Designing a nanobody against a DUF4365 domain-containing protein

The target was a DUF4365 domain-containing protein from Bacteroidota: MAELNIIPECYVDTKVAEILGQAKGKYNHQKGCGNVANKMIRLNNSECLGIIDEDLNKGAKAAYFSEFNVVLQTESLILKIHKQRKHYLILIRPEIEKWLMNDANAIGINPSHKDYNLPADLQGFKEVTKIKDIDKNEGFKNFVKKLIREEAPSITTLKHWIGLFKNNELHTVK

The starting nanobody, numbered sequentially rather than by an antibody scheme, was: DVQLQASGGGSVQAGGSLRLSCVASQNVNLDYHAGWYRQVPGSQRERVALILYGSIFYAGSVEGRFTISRDNAKNSIYLQMNNLKPEDSAVYYCRAGSGRLYWGQGTQVTVSS

Predicted structure:
Amino acid sequence: MAELNIIPECYVDTKVAEILGQAKGKYNHQKGCGNVANKMIRLNNSECLGIIDEDLNKGAKAAYFSEFNVVLQTESLILKIHKQRKHYLILIRPEIEKWLMNDANAIGINPSHKDYNLPADLQGFKEVTKIKDIDKNEGFKNFVKKLIREEAPSITTLKHWIGLFKNNELHTVK
Amino acid sequence: DVQLQASGGGSVQAGGSLRLSCVASQNVNLDYHAGWYRQVPGSQRERVALILYGSIFYAGSVEGRFTISRDNAKNSIYLQMNNLKPEDSAVYYCRAGSGRLYWGQGTQVTVSS
Repeated sequence: MAELNIIPECYVDTKVAEILGQAKGKYNHQKGCGNVANKMIRLNNSECLGIIDEDLNKGAKAAYFSEFNVVLQTESLILKIHKQRKHYLILIRPEIEKWLMNDANAIGINPSHKDYNLPADLQGFKEVTKIKDIDKNEGFKNFVKKLIREEAPSITTLKHWIGLFKNNELHTVK
Repeated sequence: DVQLQASGGGSVQAGGSLRLSCVASQNVNLDYHAGWYRQVPGSQRERVALILYGSIFYAGSVEGRFTISRDNAKNSIYLQMNNLKPEDSAVYYCRAGSGRLYWGQGTQVTVSS
């Protein structure tokens, strides 16, 4: 039910979020932050959660996002709430690929380990994750699941916030 | 690097209580990511309690019996363990950090019937 109200910006964000919410293929992927904003606006008074990369290098974000206030900001995540609607926005800092690599580093996990066989440098990592078949890449899936199982800090926070949203409890984050 | 020193373990009979402490060697923001985990030989380490950005989680097996807390002024994390059961016997580890997470050395808890 609430799965279509979780609106990730890019394909990689969508797959990470679906693994965390155990909702394979059920989230409402919208290409680009403008499309995320438009979908949220159309949901009007329905509770929804947008998930976008902060990615300050990509230029202007949708004007709708200026209507949100910061609830909590960390080095890796920002949670925002709309001033009037029950709309939430999570920004992944700085972007999903670096965010995943930072989480792995925080707990001493190397993407190039034989179980994952992913590039250990950011540029190489991005080249792998930008392909549309990333959901078929067993190494990438094993890597994300390892971060979850070992409770890496940012992915654990994001999993928690998605869970709270699905239970109508995200407003309790302070 | 941050060092975490866990203490307060020991032997206790079922139904008893223990209070674990974990002291960080430098300031970390214990409100963002601080927790207790436990491990028995031959099993994976499991989360017992976690403070995570305005929320506290407990494992289902300890909810209602254990309470995590922290004191940022003392750089300390605590676990109050009440109504202890033999299945709570384990090495308990604290974990915390403000970016990189660090593990404490662990403290043994043994609960006898």

All structures and binding changes here came from computational predictions of each variant's interface, not from measurements.

1. The first candidate carried R95K in CDR3. The starting binder had no reliable placement on the target, so R95 had no assignable partner. When R95K was introduced, predicted binding declined. The variant was also unplaced, leaving the decline unexplained, and the starting design remained the parent sequence, the best so far.

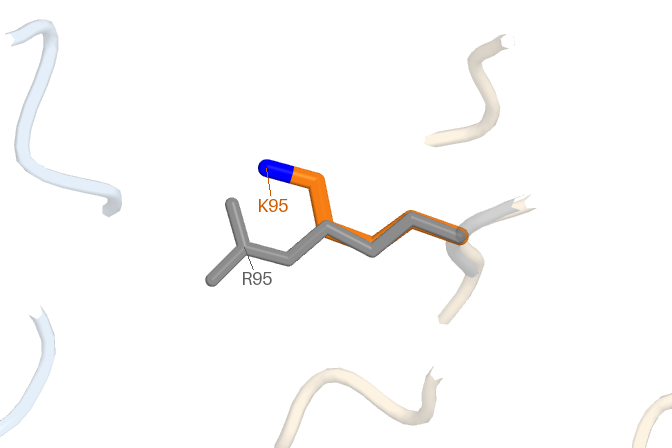
R95K is shown with no target residue near enough to draw; in close-ups, old side chains are gray, new ones orange and target residues blue. Throughout, dashed lines are the polar contacts of just the one model drawn; the discussion ignores those that don't recur across predictions.

2. Y53R/L101I exchanged a CDR2 aromatic ring for a positive charge and a CDR3 leucine for its isomer. Neither original residue had defined contacts. Against the parent sequence, the pair was predicted to make a poorer binder. No dependable complex emerged to show why, and both substitutions were dropped.

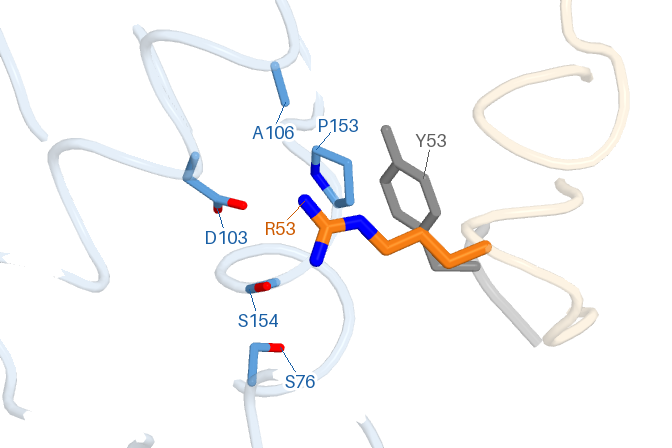
Y53R is shown with target S76, D103, A106, P153 and S154.

3. S55Y/F57Y put two tyrosines into CDR2, at positions with no established partners. Following these substitutions, the nanobody was expected to bind more weakly. Its docking stayed uncertain, offering no structural explanation, and the parent sequence was kept.

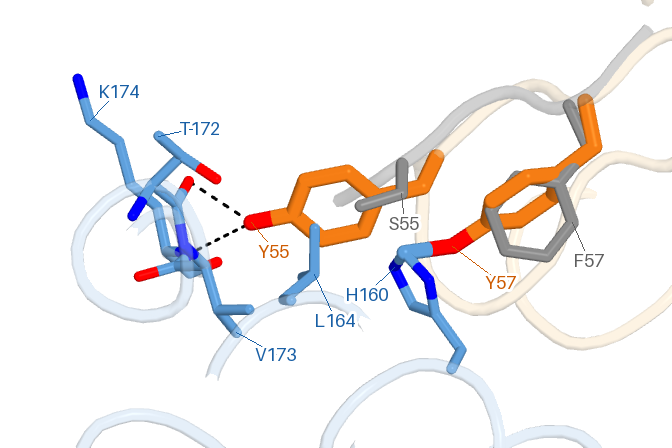
S55Y/F57Y is shown with target H160, L164, T172, V173 and K174.

4. Y53N/R100N replaced two large side chains in CDR2 and CDR3, neither with known contacts, by small neutral amides. When the pair entered the parent sequence, modelled binding fell. This candidate also lacked an interpretable interface and was set aside.

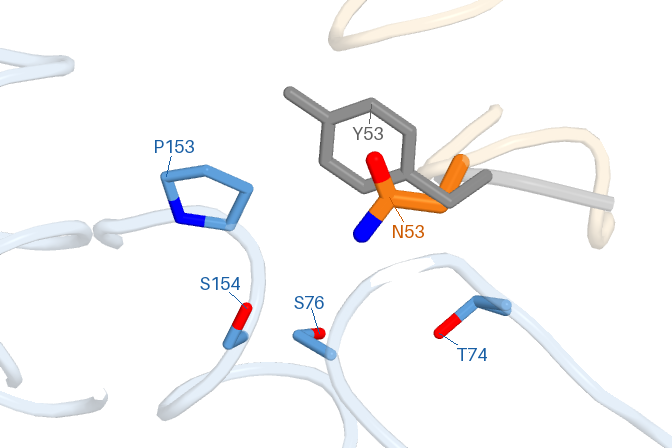
Y53N is shown with target T74, S76, P153 and S154.

5. H33Y changed a CDR1 histidine, likewise without assignable contacts, to tyrosine. The substitution was predicted to give a better binder and was carried forward. The nanobody now took a defined position, with Y33 hydrogen-bonding to the backbone of target E151 and resting against target P153. Tyrosine probably suited the site because an aromatic face pairs well with a proline ring, while its hydroxyl reaches farther than the nitrogens of histidine.

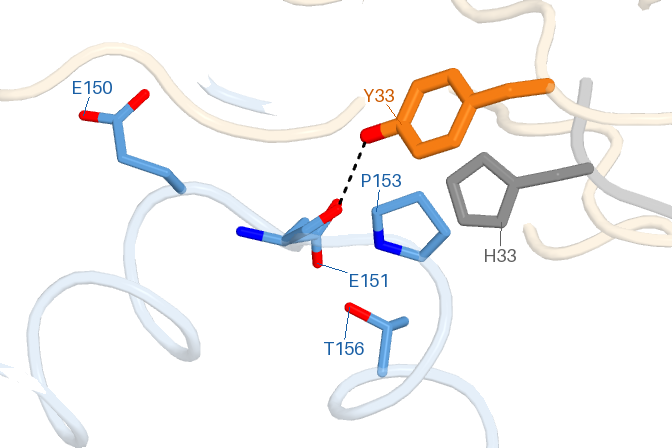
H33Y is shown with target E150, E151, P153 and T156.

6. Y32Q/Y33F altered two CDR1 tyrosines that lay against target P153, with Y33 also bonded to the target's E151 backbone. Following the change, the nanobody was predicted to bind far more weakly, and the pair was rejected. The complex was no longer well defined. Glutamine removed a ring and phenylalanine a hydroxyl, and either loss could have been responsible.

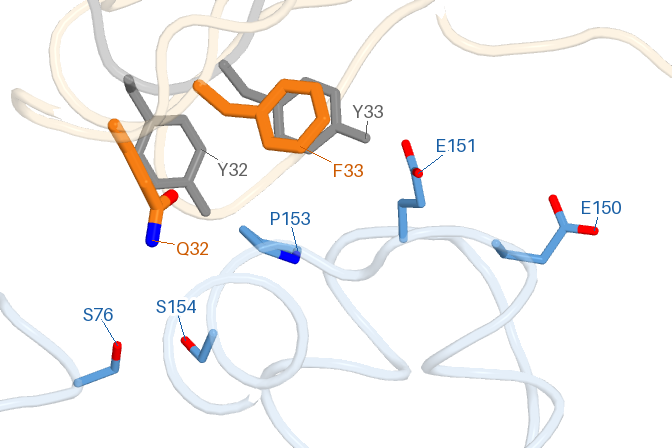
Y32Q/Y33F is shown with target S76, E150, E151, P153 and S154.

7. N29D/Y33R added opposite charges to CDR1. N29 had no persistent partner, whereas Y33 engaged target E151 and P153. When these substitutions were made, computed binding dropped steeply, so the parent sequence stood. No reliable placement remained. Despite the target's nearby glutamates, arginine may have been a poor replacement for a rigid ring against proline, although D29 could also have contributed.

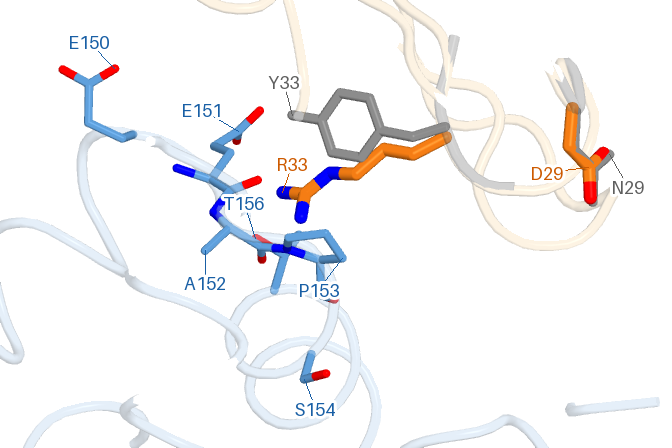
N29D/Y33R is shown with target E150, E151, A152, P153, S154 and T156.

8. Y33W/L101Y enlarged both the CDR1 residue at target E151 and P153 and a CDR3 leucine. L101 had touched target A106 and P153 and shared a backbone-to-backbone hydrogen bond with A106. Against the parent sequence, this candidate was predicted to be a much poorer binder and was discarded. It had no settled orientation. Since both positions met the same proline, extra bulk at either may have crowded it.

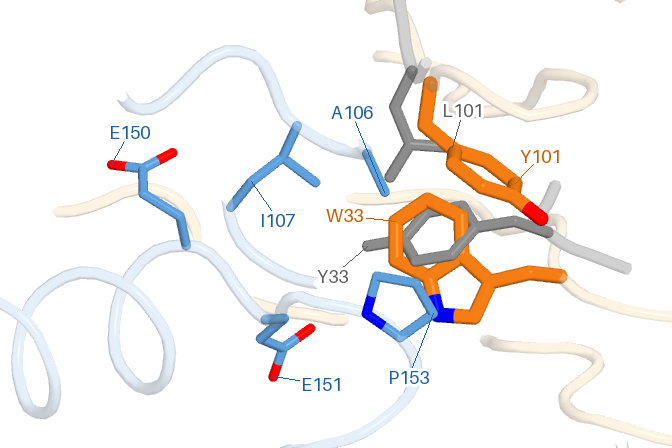
Y33W/L101Y is shown with target A106, I107, E150, E151 and P153.

9. Y53I/L101F removed the CDR2 ring that leaned on target T74 and added a ring where L101 met target A106 and P153. Following this exchange, binding was expected to be far weaker, and neither substitution was kept. The binder could not be placed with confidence. Lost packing at position 53 and a poor fit at position 101 were both plausible causes.

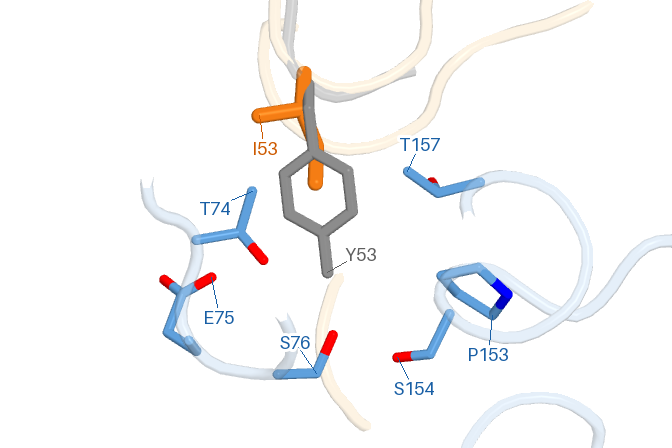
Y53I is shown with target T74, E75, S76, P153, S154 and T157.

10. Y33N/G99D shortened the side chain that engaged target E151 and P153 and put an acid in place of a CDR3 glycine that grazed target A106. When the pair was introduced, predicted binding declined sharply, leaving the parent sequence unchanged. The docking became uncertain. Asparagine can form hydrogen bonds but probably lacked the reach and flat surface of tyrosine, though its effect could not be separated from that of D99.

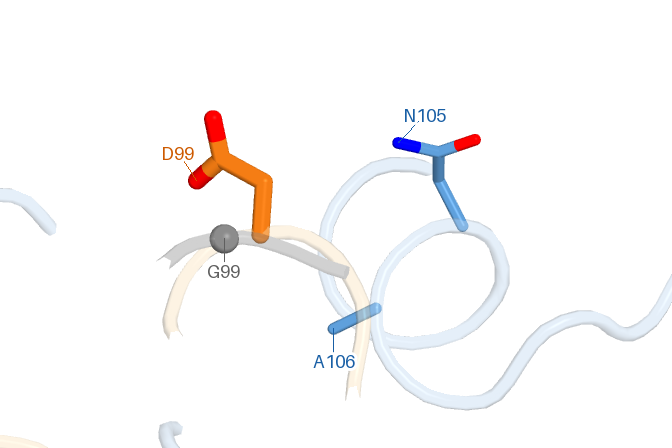
G99D is shown with target N105 and A106.

11. F57L/G99Q changed a CDR2 phenylalanine lying against target H160, along with the glycine near target A106. The pair was predicted to make a far better binder, which became the parent sequence. L57 kept the H160 contact, and Q99 only brushed target E75, N105 and A106. Elsewhere, binder L52 lost its contact with target P153, and binder R95 its salt bridge to target E150. Leucine may have fitted more easily beside H160, but neither substitution was tested alone, and the contacts did not explain so large a gain.

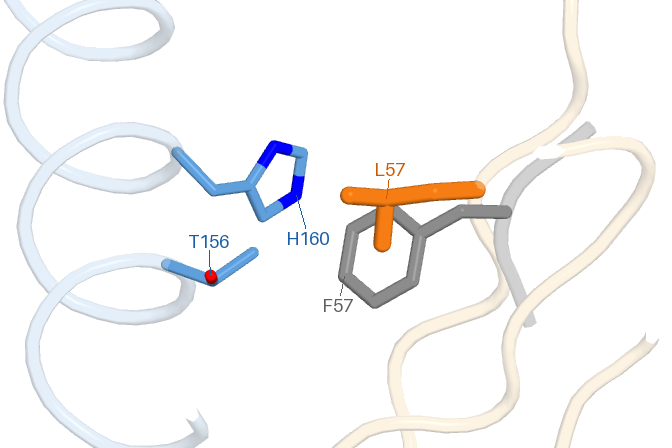
F57L is shown with target T156 and H160.

12. R95M/S98D removed a positive charge from CDR3 and added a negative one. R95 had hydrogen-bonded to the backbone of target E150, while S98 lightly touched target A106 and P153. Following these substitutions, the nanobody was predicted to bind much more weakly, and they were dropped. No trustworthy complex remained. Methionine could not supply arginine's side-chain hydrogen bond, and a more negative loop may have been unwelcome near target E150 and E151.

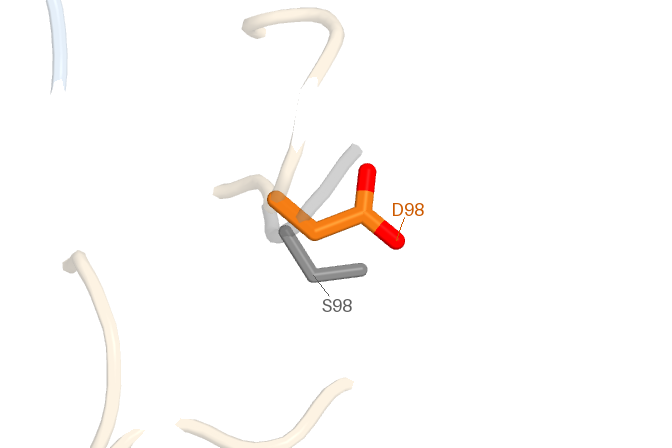
S98D is shown with no target residue near enough to draw.

13. L101R changed only the CDR3 leucine, which now nestled against target I107 and P153 while keeping its backbone bond to target A106. When arginine was introduced, modelled binding fell steeply, so leucine was retained. The binder lost its defined position. A long, charged side chain probably did not suit this nonpolar patch. Although the hydrogen bond used only backbone atoms, it may have depended on the side chain to seat the loop.

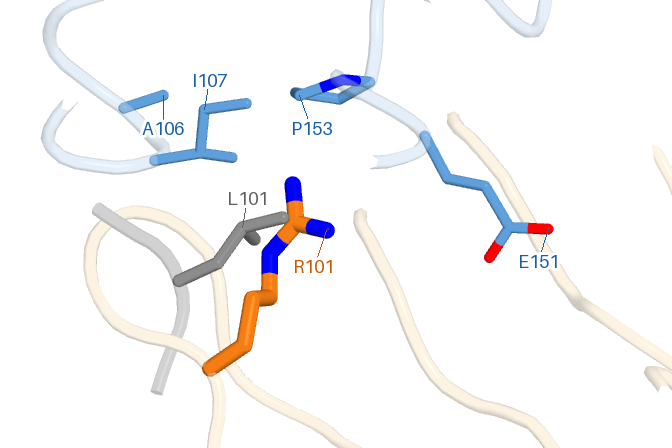
L101R is shown with target A106, I107, E151 and P153.

14. L50N put a polar amide in place of a CDR2 leucine that made only glancing contact with target E151 and T156. Against the parent sequence, it was predicted to leave a far poorer binder and was not kept. The placement became unreliable, which such slight contacts did not explain. Leucine may instead have supported the shape of the nanobody's own binding surface.

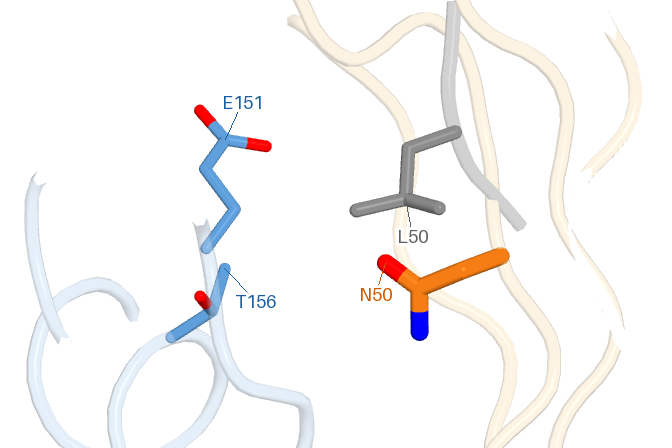
L50N is shown with target E151 and T156.

15. Y53N/L57Y altered the CDR2 residues resting on target T74 and H160, respectively. Following the change, the nanobody was expected to bind far more weakly, and the parent sequence stayed. Both new residues kept those partners, but the binder shifted. Its framework Q44 no longer lay against target R149, and its R45 lost a backbone hydrogen bond to the same residue. Redistributing bulk in CDR2 may thus have disturbed another part of the interface.

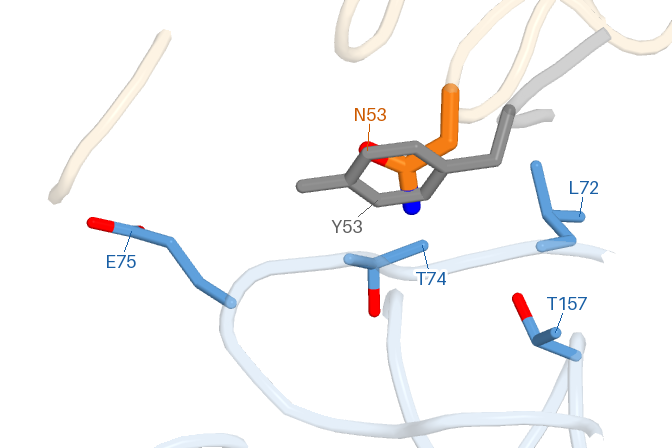
Y53N is shown with target L72, T74, E75 and T157.

16. S55M/L57I lengthened a CDR2 serine that skimmed target H160 and moved the branch point of the leucine packed against that histidine. When the pair was introduced, predicted binding improved, and both were kept. M55 reached target L72, W161 and V173, while I57 stayed on H160. Binder L52 regained target P153, and binder Y53 added packing and a hydrogen bond with target E75. Flexible, nonpolar methionine plausibly filled a hydrophobic patch beyond serine's reach, though I57 may have shared in the gain.

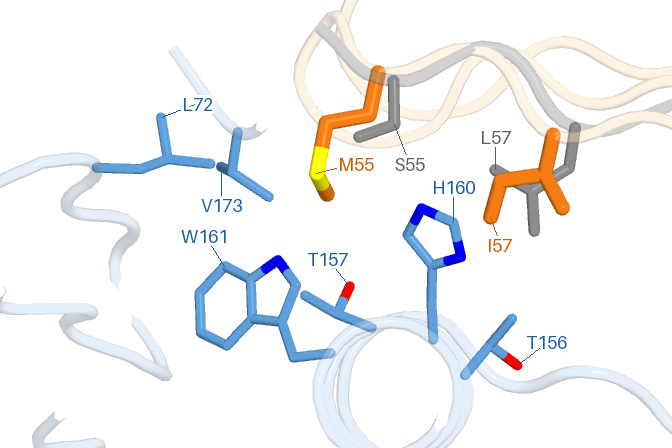
S55M/L57I is shown with target L72, T156, T157, H160, W161 and V173.

Candidate 16 was the best overall, with a confidently modelled interface and far better predicted binding than the start. It carried H33Y/S55M/F57I/G99Q: DVQLQASGGGSVQAGGSLRLSCVASQNVNLDYYAGWYRQVPGSQRERVALILYGMIIYAGSVEGRFTISRDNAKNSIYLQMNNLKPEDSAVYYCRAGSQRLYWGQGTQVTVSS

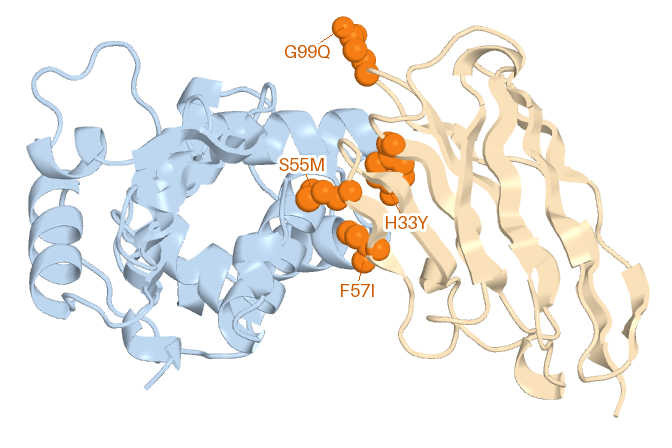
The final complex is shown with the target pale blue, the binder pale orange and the side chains that differ from the start as orange spheres.

The predictions favored a binder that surrounded target P153 with aromatic and aliphatic side chains, here Y32, Y33, L52 and L101. Single substitutions supported tyrosine at binder position 33, where it also bonded to the target's E151 backbone, and leucine at positions 101 and 50. In CDR2, the favored combination was Y53 against target T74 and E75, methionine at 55 against target L72, W161 and V173, and a branched aliphatic residue at 57 against target H160. Those preferences, like that for binder Q99, rested on paired substitutions.

Polar contacts completed the favored interface. Binder R95 bonded to the target's E150 backbone. Among framework residues that were never varied, Y37 and R47 met target E151 through a hydrogen bond and a salt bridge, and Q44 and R45 held target R149. The predictions disfavored arginine at binder position 101 and asparagine at 50. They also went against every candidate that replaced Y33, Y53, R95 or L101, put tyrosine at 57 or added aspartate to CDR3, although most of those carried a second substitution.